The target is a restriction endonuclease from Bacillales: MKLFTYNHHLGAQAIPDNVLQPLIESSETIQFKIKKGCAPSLRETIKRQIQLQGWSEEIKVDKSNKITITSMKDNVGLCLQTGNVGRFYADMLKLQTLYLNGKIDSGIVIIPTNNAAKIMGGNLANYERFIRELDLYKKIITIPIHVIGIEE

The starting design is a 64-residue minibinder: SLSSFENEEDGAFLRATAQFLRGFGFGPLSDDQIRDIADWLREAFANEDDNFYEELEELRDRLR

Backbone model:
């Protein structure tokens, strides 16, 4: 897939190369047709690929056990966002909470581009909106984040 | 305040929430209001509530 990247608080520099580079390379090699209603299949494809690299199952954010992030590897939290536009604020708070608790040192968010999200349908979260909102909250969301926009 | 939640079991989430709500345009909130909103946000996030952003805007506007 085509990748677009953005660094929030120097995100990529805070992530070990042996964690980030395999993720980038494998994501670039994925052949996936973006179409209406593909979000569940896209999510499954990416989750299977990162599990092959040793990324964990879902990680609980706090002791309430109600909220989780997609995965973790080597103190790097990962959120895969294929849902509605408002849901990426949850990703910010979840990653920030884990960071304040010392559970992670950095985060990755994988999210469709606006072009991909429009094809997938509905009011989906997108890369261009997410990086704009992250910049608005730069002093509040202090965890280093590497954002990866994906499209066909 | 920054020290208000340091002895709480989920103090990090409460602190992150308090800072986020200030950036969202809420006026001054009591600690109990922050706890109530944080509990509501946990439920909204767990249930994948598509409307929580609009509901949060409405709450902010009611409290002004």
């Amino acid at each position: 897939m085509k990748l677009f990247t953005y660094n929030h608080h120097l995100g990529a520099q805070a992530i070990p190369d042996n964690v980030l580079q395999p993720l980038i390379e494998s994501s670039e090699t994925i052949q996936f047709k973006i179409k209406k209603g593909c979000a569940p299949s896209l999510r499954e494809t990416i989750k299977r690929q990162i599990q092959l690299q040793g990324w964990s199952e879902e990680i609980k954010v706090d002791k309430s056990n109600k909220i989780t992030i997609t995965s973790m590897k080597d103190n790097v939290g990962l959120c895969l966002q294929t849902g509605n536009v408002g849901r990426f604020y949850a990703d910010m708070l979840k990653l920030q909470t884990l960071y304040l608790n010392g559970k992670i040192d950095s985060g990755i968010v994988i999210i469709p581009t606006n072009n991909a999200a429009k094809i997938m349908g509905g009011n989906l979260a997108n890369y261009e909106r997410f990086i704009r909102e992250l910049d608005l909250y730069k002093k509040i969301i202090t965890i280093p984040i590497h954002v990866i926009g994906i499209e066909e | 305040s920054l020290s208000s939640f340091e002895n709480e079991e989920d103090g990090a989430f409460l602190r992150a929430t308090a800072q986020f709500l200030r950036g969202f345009g809420f006026g001054p909130l009591s600690d109990d209001q922050i706890r109530d909103i944080a509990d509501w946000l946990r439920e909204a996030f767990a249930n994948e509530d598509d409307n929580f952003y609009e509901e949060l805007e409405e709450l902010r506007d009611r409290l002004r």

The site combines a largely nonpolar patch (target Ile67, Tyr89, Ala90, Leu93, Tyr137 and Ile140) with charged and polar residues, including target Asp62, Lys63, Lys66, Asn84, Arg87 and Asn101. Every target residue I mention is numbered 62 or higher, and every binder residue lower. All structures and binding effects here are inferred by computation, not measured. Each mutant is made from, and compared with, the best design so far, which I call the working design.

Start with Gln19→Asp/Tyr53→Phe. Gln19, in binder helix 2, grazes target Ile140, while Tyr53, in helix 4, rests against target Tyr89. Here the pair raises predicted binding and gives the new working design. Asp19 still only grazes Ile140 and Phe53 stays on Tyr89, while Asp10 and Phe52 lose their packing on target Asp62 and Tyr89, respectively. The hydroxyl at 53 seems dispensable, but the contacts don't explain the gain, and neither swap can take the credit alone.

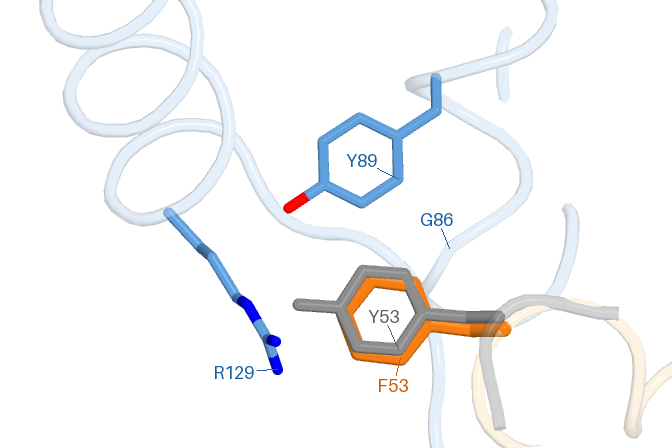
Tyr53→Phe, with the old side chain in gray, the new one in orange, and target Gly86, Tyr89 and Arg129 in blue. Here and below, any dashes link polar atoms that lie close in one sampled model; the discussion ignores those that don't recur across predictions.

Arg15→Glu reverses the charge of a helix 2 residue that just brushes target Leu100. Honestly, this mutant looks like a step backward in predicted binding. Glu15 actually sits more firmly on Leu100, and Phe52 regains target Tyr89, so lost packing isn't the explanation. Perhaps another negative charge is unwelcome on an already acidic binder.

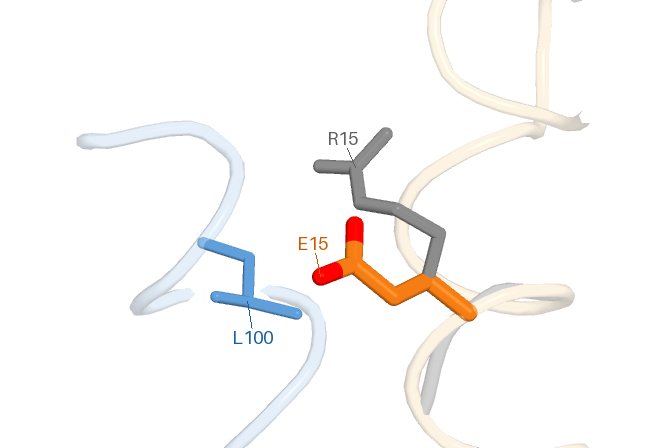
Arg15→Glu beside target Leu100.

Phe20→Asn replaces a helix 2 ring nestled against target Tyr89, Leu93 and Tyr137. Per the model, it probably lowers affinity a great deal, and the binder can no longer be placed reliably. A small polar amide is presumably a poor substitute for a ring that covers a leucine and two aromatic side chains.

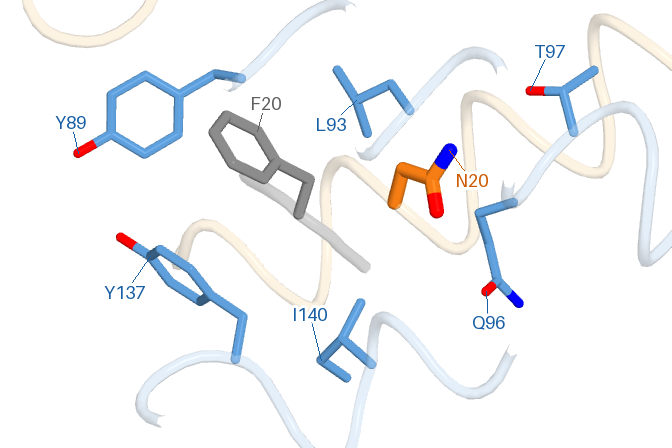
Phe20→Asn with target Tyr89, Leu93, Tyr137 and their neighbors.

In Ala12→Met/Ala46→Ser, the first alanine lightly touches target Thr97, Leu100 and Asn101 from helix 2, and the second lies against target Lys66 from helix 3. Here the swaps lower predicted binding. Met12 reaches onto Leu100 and Asn101, and Ser46 keeps Lys66. Elsewhere, Asp10 gains a hydrogen bond to the target Lys63 backbone and Arg15 settles on Leu100, but Phe45 loses target Lys94. Bulk at 12 may nudge the binder out of position, or serine may weaken helix 3.

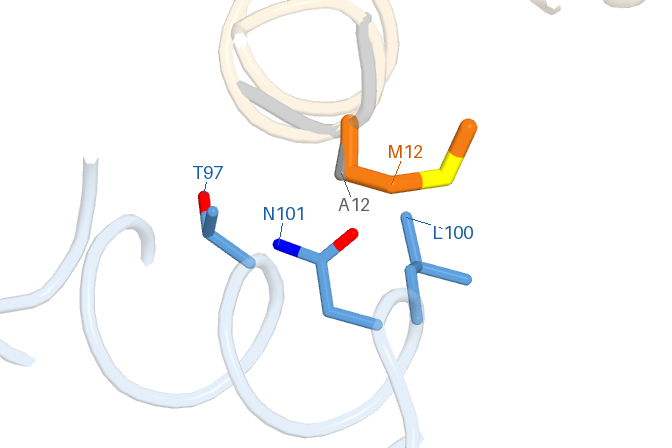
Ala12→Met near target Thr97, Leu100 and Asn101.

Glu9→Asp/Arg15→Tyr shortens a loop residue lying along target Lys63 and replaces the arginine near target Leu100. Honestly, the prediction looks like a wash, so the working design stays. Asp9 adds a salt bridge to Lys63, Tyr15 leans on Leu100, and Asp19 closes in on target Ile140. These extras may be worth little because, if exposed, they compete with water.

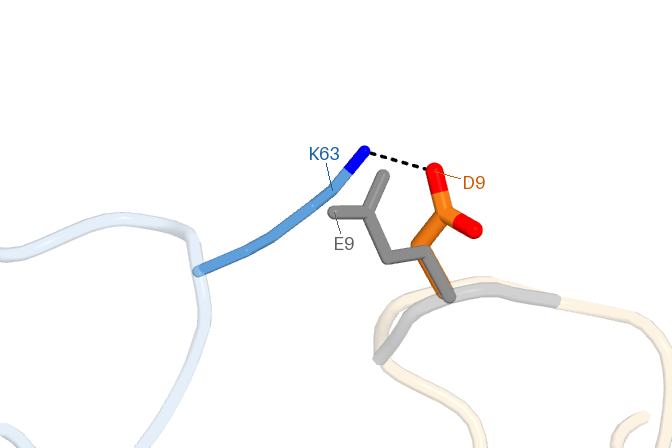
Glu9→Asp beside target Lys63.

Leu41→Met/Phe52→Met changes a helix 3 leucine that hardly reaches target Leu93 and a helix 4 ring lying over target Gly86. Per the model, the pair probably lowers affinity. Both methionines make only glancing contact with those partners, although Ala12, Asp19 and Arg42 pick up packing elsewhere. A flat ring may cover the backbone at a glycine better than a flexible chain can, or the swap at 41 may disturb the binder's own fold.

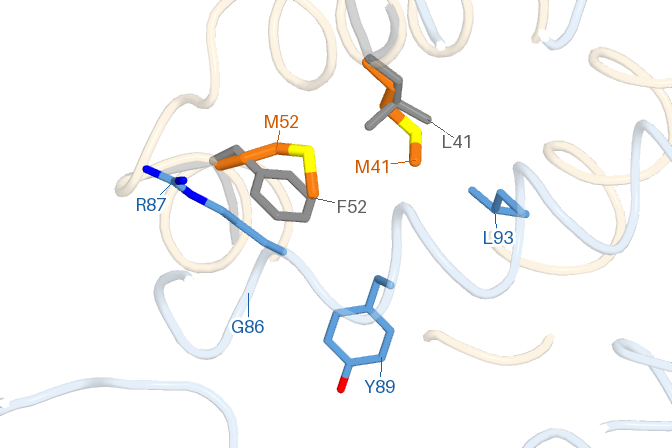
Leu41→Met/Phe52→Met with target Gly86, Arg87, Tyr89 and Leu93.

Now take Phe24→Arg/Glu48→Asp. Phe24, in helix 2, skims target Tyr137, and loop residue Glu48 holds target Arg87 through packing, a salt bridge and a backbone hydrogen bond. Here predicted binding holds steady, and neither swap is kept. Asp48 preserves all those interactions. Arg24 forms a salt bridge with target Glu133 and both touches and hydrogen-bonds to Tyr137. The cost of stripping water from the new charge pair may cancel its benefit.

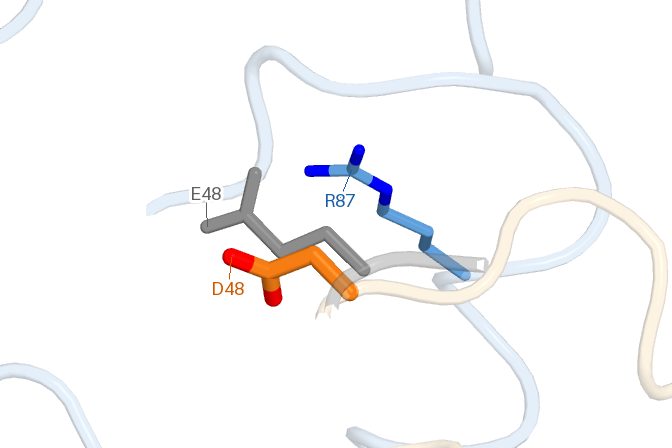
Glu48→Asp beside target Arg87.

Asp10→Ser/Phe20→Tyr alters a loop residue that currently just grazes target Lys63, and adds a hydroxyl to the ring on target Tyr89, Leu93 and Tyr137. Honestly, this mutant looks like a big step backward in computed affinity. Ser10 hydrogen-bonds to target Asp62 and Tyr20 keeps the ring's partners, so the contacts show no obvious fault. Burying a hydroxyl could be costly, but I can't separate that from losing Asp10.

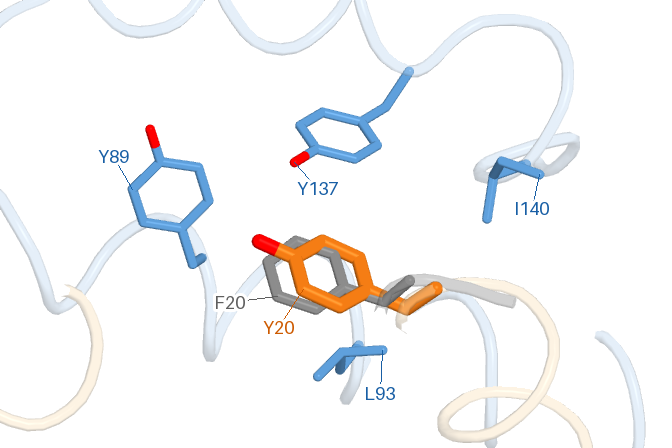
Phe20→Tyr among target Tyr89, Leu93, Tyr137 and Ile140.

Arg42→Ser/Glu43→Met swaps out neighboring charges on helix 3, where Arg42 forms a salt bridge with target Asp62 and Glu43 pairs with target Lys66. Per the model, this probably lowers affinity. Ser42 only brushes Asp62, Lys66 and Ile67, and Met43 finds no lasting partner. The likely cost is the lost charge matching with this target loop.

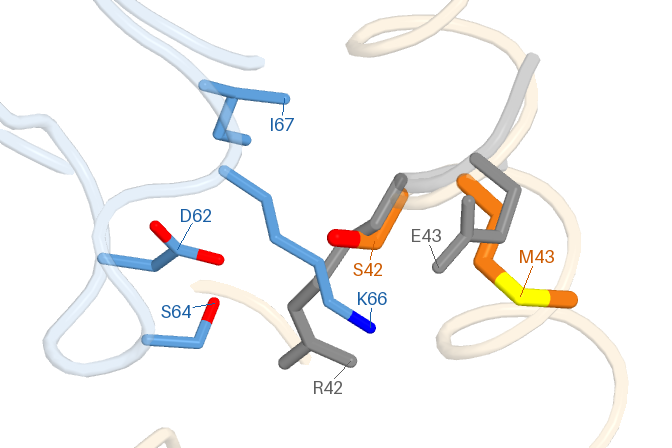
Arg42→Ser/Glu43→Met facing target Asp62, Ser64, Lys66 and Ile67.

Phe20→Val/Phe52→Glu replaces both the ring on target Tyr89, Leu93 and Tyr137 and the ring over target Gly86. Here predicted binding drops sharply, and no trustworthy bound arrangement emerges. Valine is hydrophobic but probably too short to fill the space, and glutamate brings a charge where a nonpolar face used to sit.

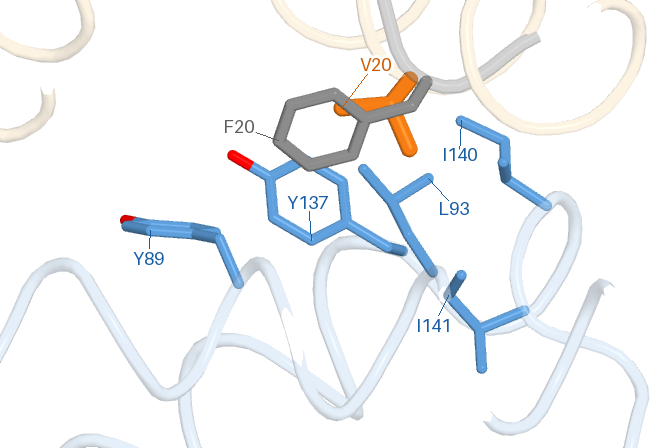
Phe20→Val with target Tyr89, Leu93, Tyr137, Ile140 and Ile141.

Phe45→Lys changes the helix 3 residue seated among target Ile67, Ala90, Leu93 and Lys94. Honestly, this looks like a major step backward in the prediction, which fails to settle on a complex. The swap likely gives up hydrophobic packing while pushing a positive charge into a greasy spot beside another lysine.

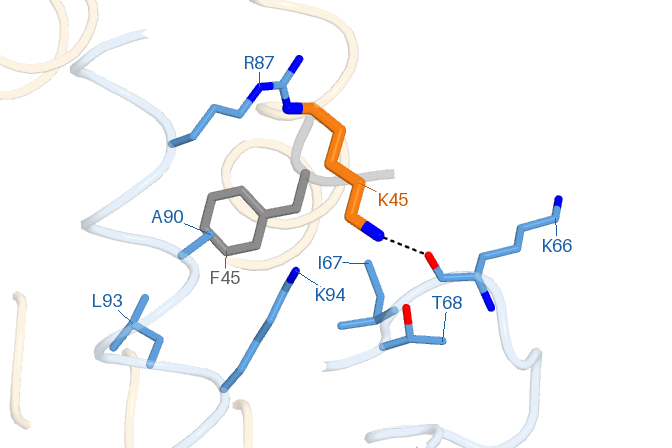
Phe45→Lys with target Ile67, Ala90, Leu93, Lys94 and nearby residues.

In Phe13→Thr/Asp50→Met, the helix 2 phenylalanine lies against target Ile67 and Thr97, while the loop aspartate hydrogen-bonds to target Asn84 and pairs with target Arg87. Per the model, affinity probably falls a long way, and the binder's placement becomes uncertain. Losing either the ring's coverage or the aspartate's polar network could be responsible.

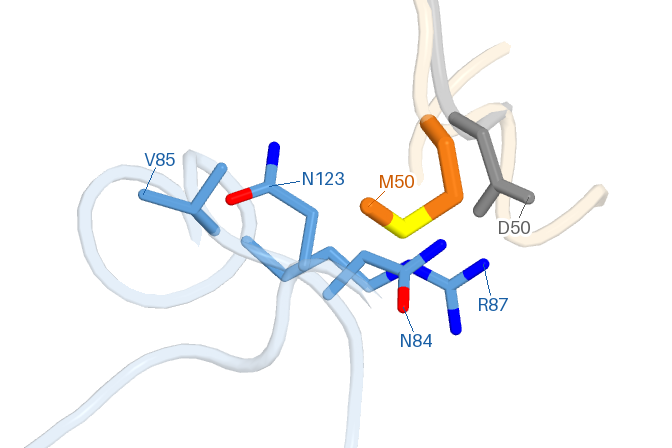
Asp50→Met, laid onto the working design's pose, near target Asn84 and Arg87.

Phe13→Asn/Ala46→Tyr exchanges that same ring on target Ile67 and Thr97 and enlarges the alanine against target Lys66. Here the swaps greatly lower expected binding, leaving no dependable contacts to read. Both mutants with a small polar residue at 13 fare badly, which suggests the ring matters, although tyrosine could also crowd position 46.

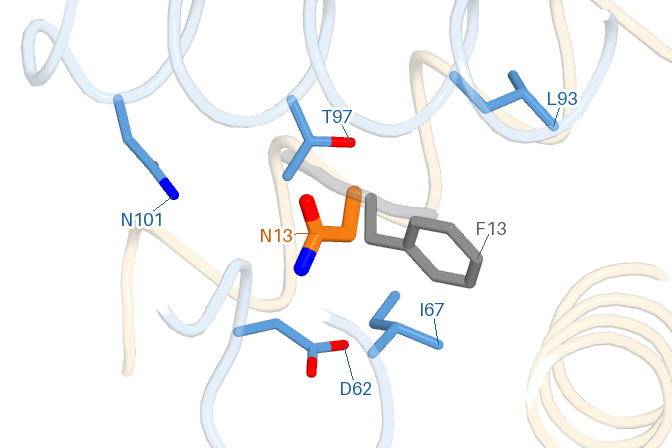
Phe13→Asn, laid onto the working design's pose, near target Ile67, Leu93 and Thr97.

Asp19→Val/Glu43→Lys makes the residue skimming target Ile140 hydrophobic and reverses the charge paired with target Lys66. Honestly, the mutant looks like a large step backward in modelled binding. Val19 does press on Ile140, but Lys43 has no stable contact, Phe13 slips off target Ile67, and Ala16 leaves target Gln96. I suspect repulsion between the lysines, though valine is also a poor helix former.

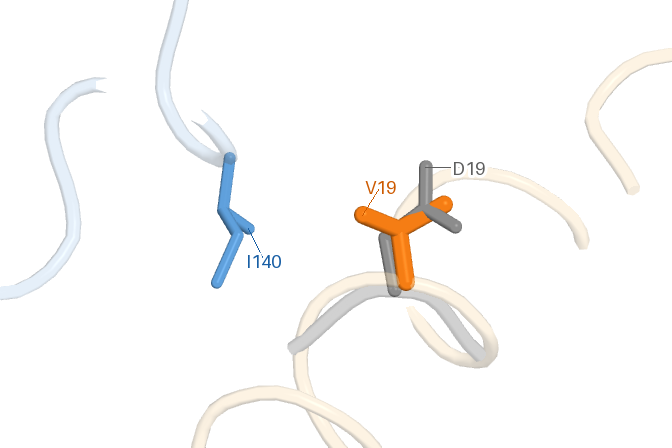
Asp19→Val beside target Ile140.

Phe20→Thr/Glu43→Arg changes the ring on target Tyr89, Leu93 and Tyr137 along with the acidic partner of target Lys66. Per the model, this probably cuts affinity severely, and no convincing complex forms. A small polar residue on the nonpolar patch and a positive charge facing a lysine are both plausible causes.

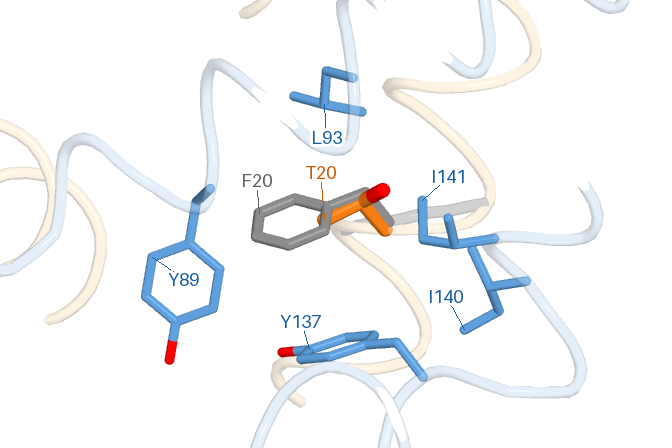
Phe20→Thr, laid onto the working design's pose, with target Tyr89, Leu93, Tyr137 and Ile140.

Phe24→Tyr/Phe45→Leu involves one ring that scarcely meets target Tyr137 and another that contacts target Ile67, Ala90, Leu93 and Lys94. Here predicted binding falls steeply, with no reliable placement of the binder. Since position 24 accepts arginine in an earlier pair, the smaller side chain at 45 is the likelier cause.

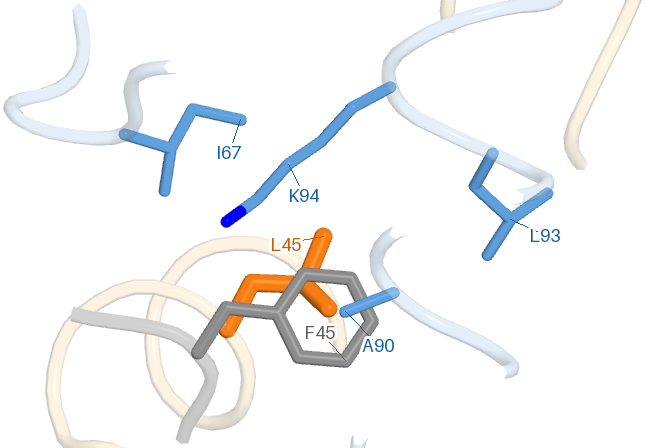
Phe45→Leu among target Ile67, Ala90, Leu93 and Lys94.

Ala12→Gly removes the methyl group that lightly touches target Thr97, Leu100 and Asn101. Honestly, this looks like an improvement in predicted binding, and it becomes the working design. The Gly12 backbone now hydrogen-bonds to Asn101, as does Asp10. Asp10 also bonds to the target Lys63 backbone and Arg15 settles on Leu100, while Glu9 loses Lys63 and Phe45 loses target Lys94. Several of those shifts also occur in the Met12 mutant, so the Asn101 bonds are the better explanation. Glycine probably lets the backbone approach more closely.

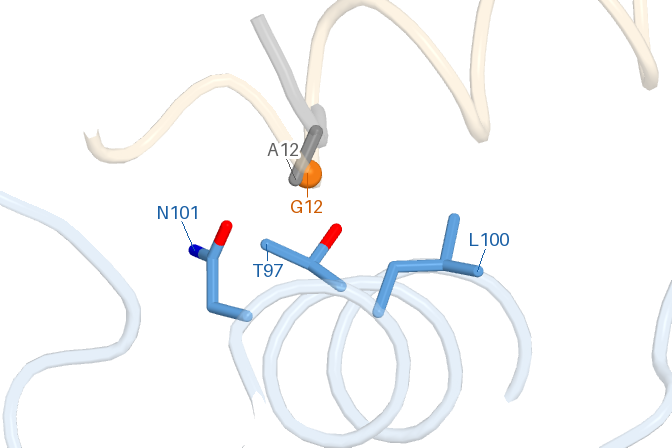
Ala12→Gly near target Thr97, Leu100 and Asn101.

Gly11→Ser/Gly23→Ala adds small side chains at helix 2 positions in faint contact with target Asn101 and Ile140, respectively. Per the model, the pair probably boosts affinity, and both swaps join the working design. Ser11 makes a backbone hydrogen bond to Asn101, Ala23 rests on target Tyr137, and Asp19 and Phe20 both close onto Ile140. Replacing glycines may also steady the helix, though the swaps' separate shares are unknown.

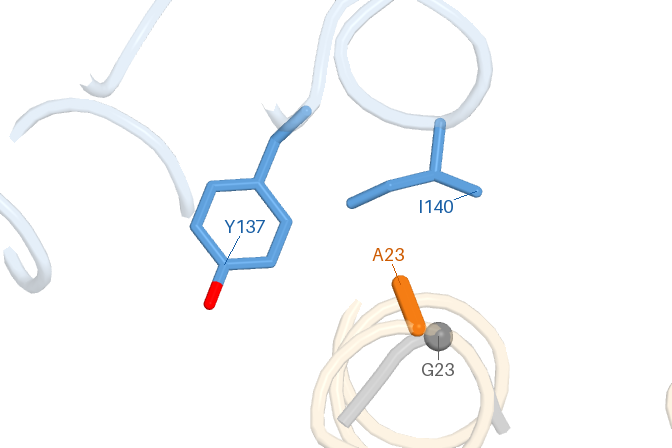
Gly23→Ala beside target Tyr137 and Ile140.

Asp19→Ile/Phe45→Leu replaces the aspartate now against target Ile140 and the ring now on target Ala90 and Leu93. Here the swaps lower predicted binding by a wide margin. Ile19 keeps Ile140, but Leu45 holds only Ala90, and Asp10 loses its grip on target Asp62, Lys63 and Asn101. New packing by Ala23 and Phe52 doesn't compensate. Both Leu45 mutants do badly, which suggests leucine can't span this patch, though neither tests it alone.

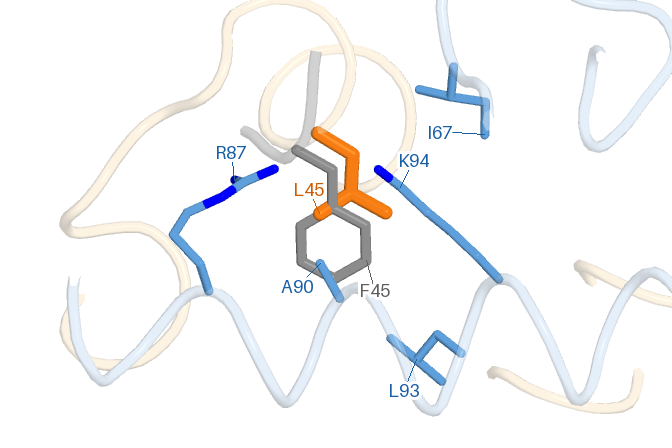
Phe45→Leu with target Ile67, Arg87, Ala90, Leu93 and Lys94.

The best design overall carries Gly11→Ser/Ala12→Gly/Gln19→Asp/Gly23→Ala/Tyr53→Phe. It has a confidently modelled interface and is predicted to bind far better than the start. Its sequence is: SLSSFENEEDSGFLRATADFLRAFGFGPLSDDQIRDIADWLREAFANEDDNFFEELEELRDRLR

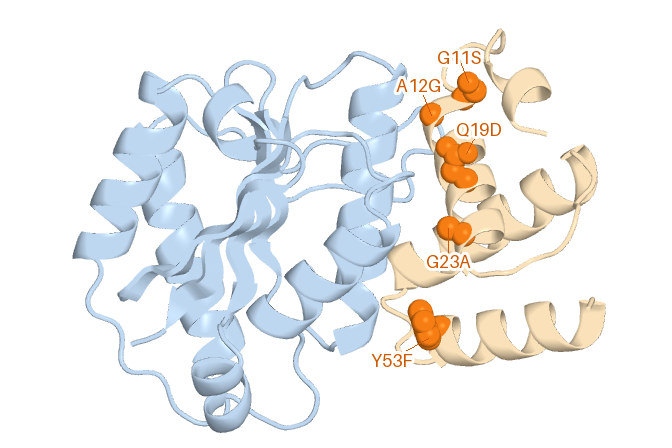
The whole final complex, with the target in pale blue, the binder in pale orange, and side chains that differ from the start as orange spheres.

So what does this target want? The predictions favor phenylalanines across its nonpolar patch. The evidence is cleanest for binder Phe20, on target Tyr89, Leu93, Tyr137 and Ile140, and for Phe45, on target Ala90 and Leu93, since a single swap at either is very costly. Paired swaps also support Phe13 on target Ile67 and Thr97, and Phe52 on target Gly86 and Tyr89.

Around those rings, they favor matched charges: binder Arg42 for target Asp62, Glu43 for target Lys66, and acids at 48 and 50 for target Arg87, with either Glu or Asp apparently serving at 48. Along helix 2 they favor small residues that fit closely, with Ser11 and Gly12 offering backbone hydrogen bonds to target Asn101, helped by loop residue Asp10, and Ala23 meeting target Tyr137.

On the same evidence, avoid smaller or more polar replacements for those rings, a positive charge at 43, glutamate at 15, and probably bulk at 12. Don't judge a swap just by the contacts it adds, because several mutants gain contacts while their predicted binding stays level or falls.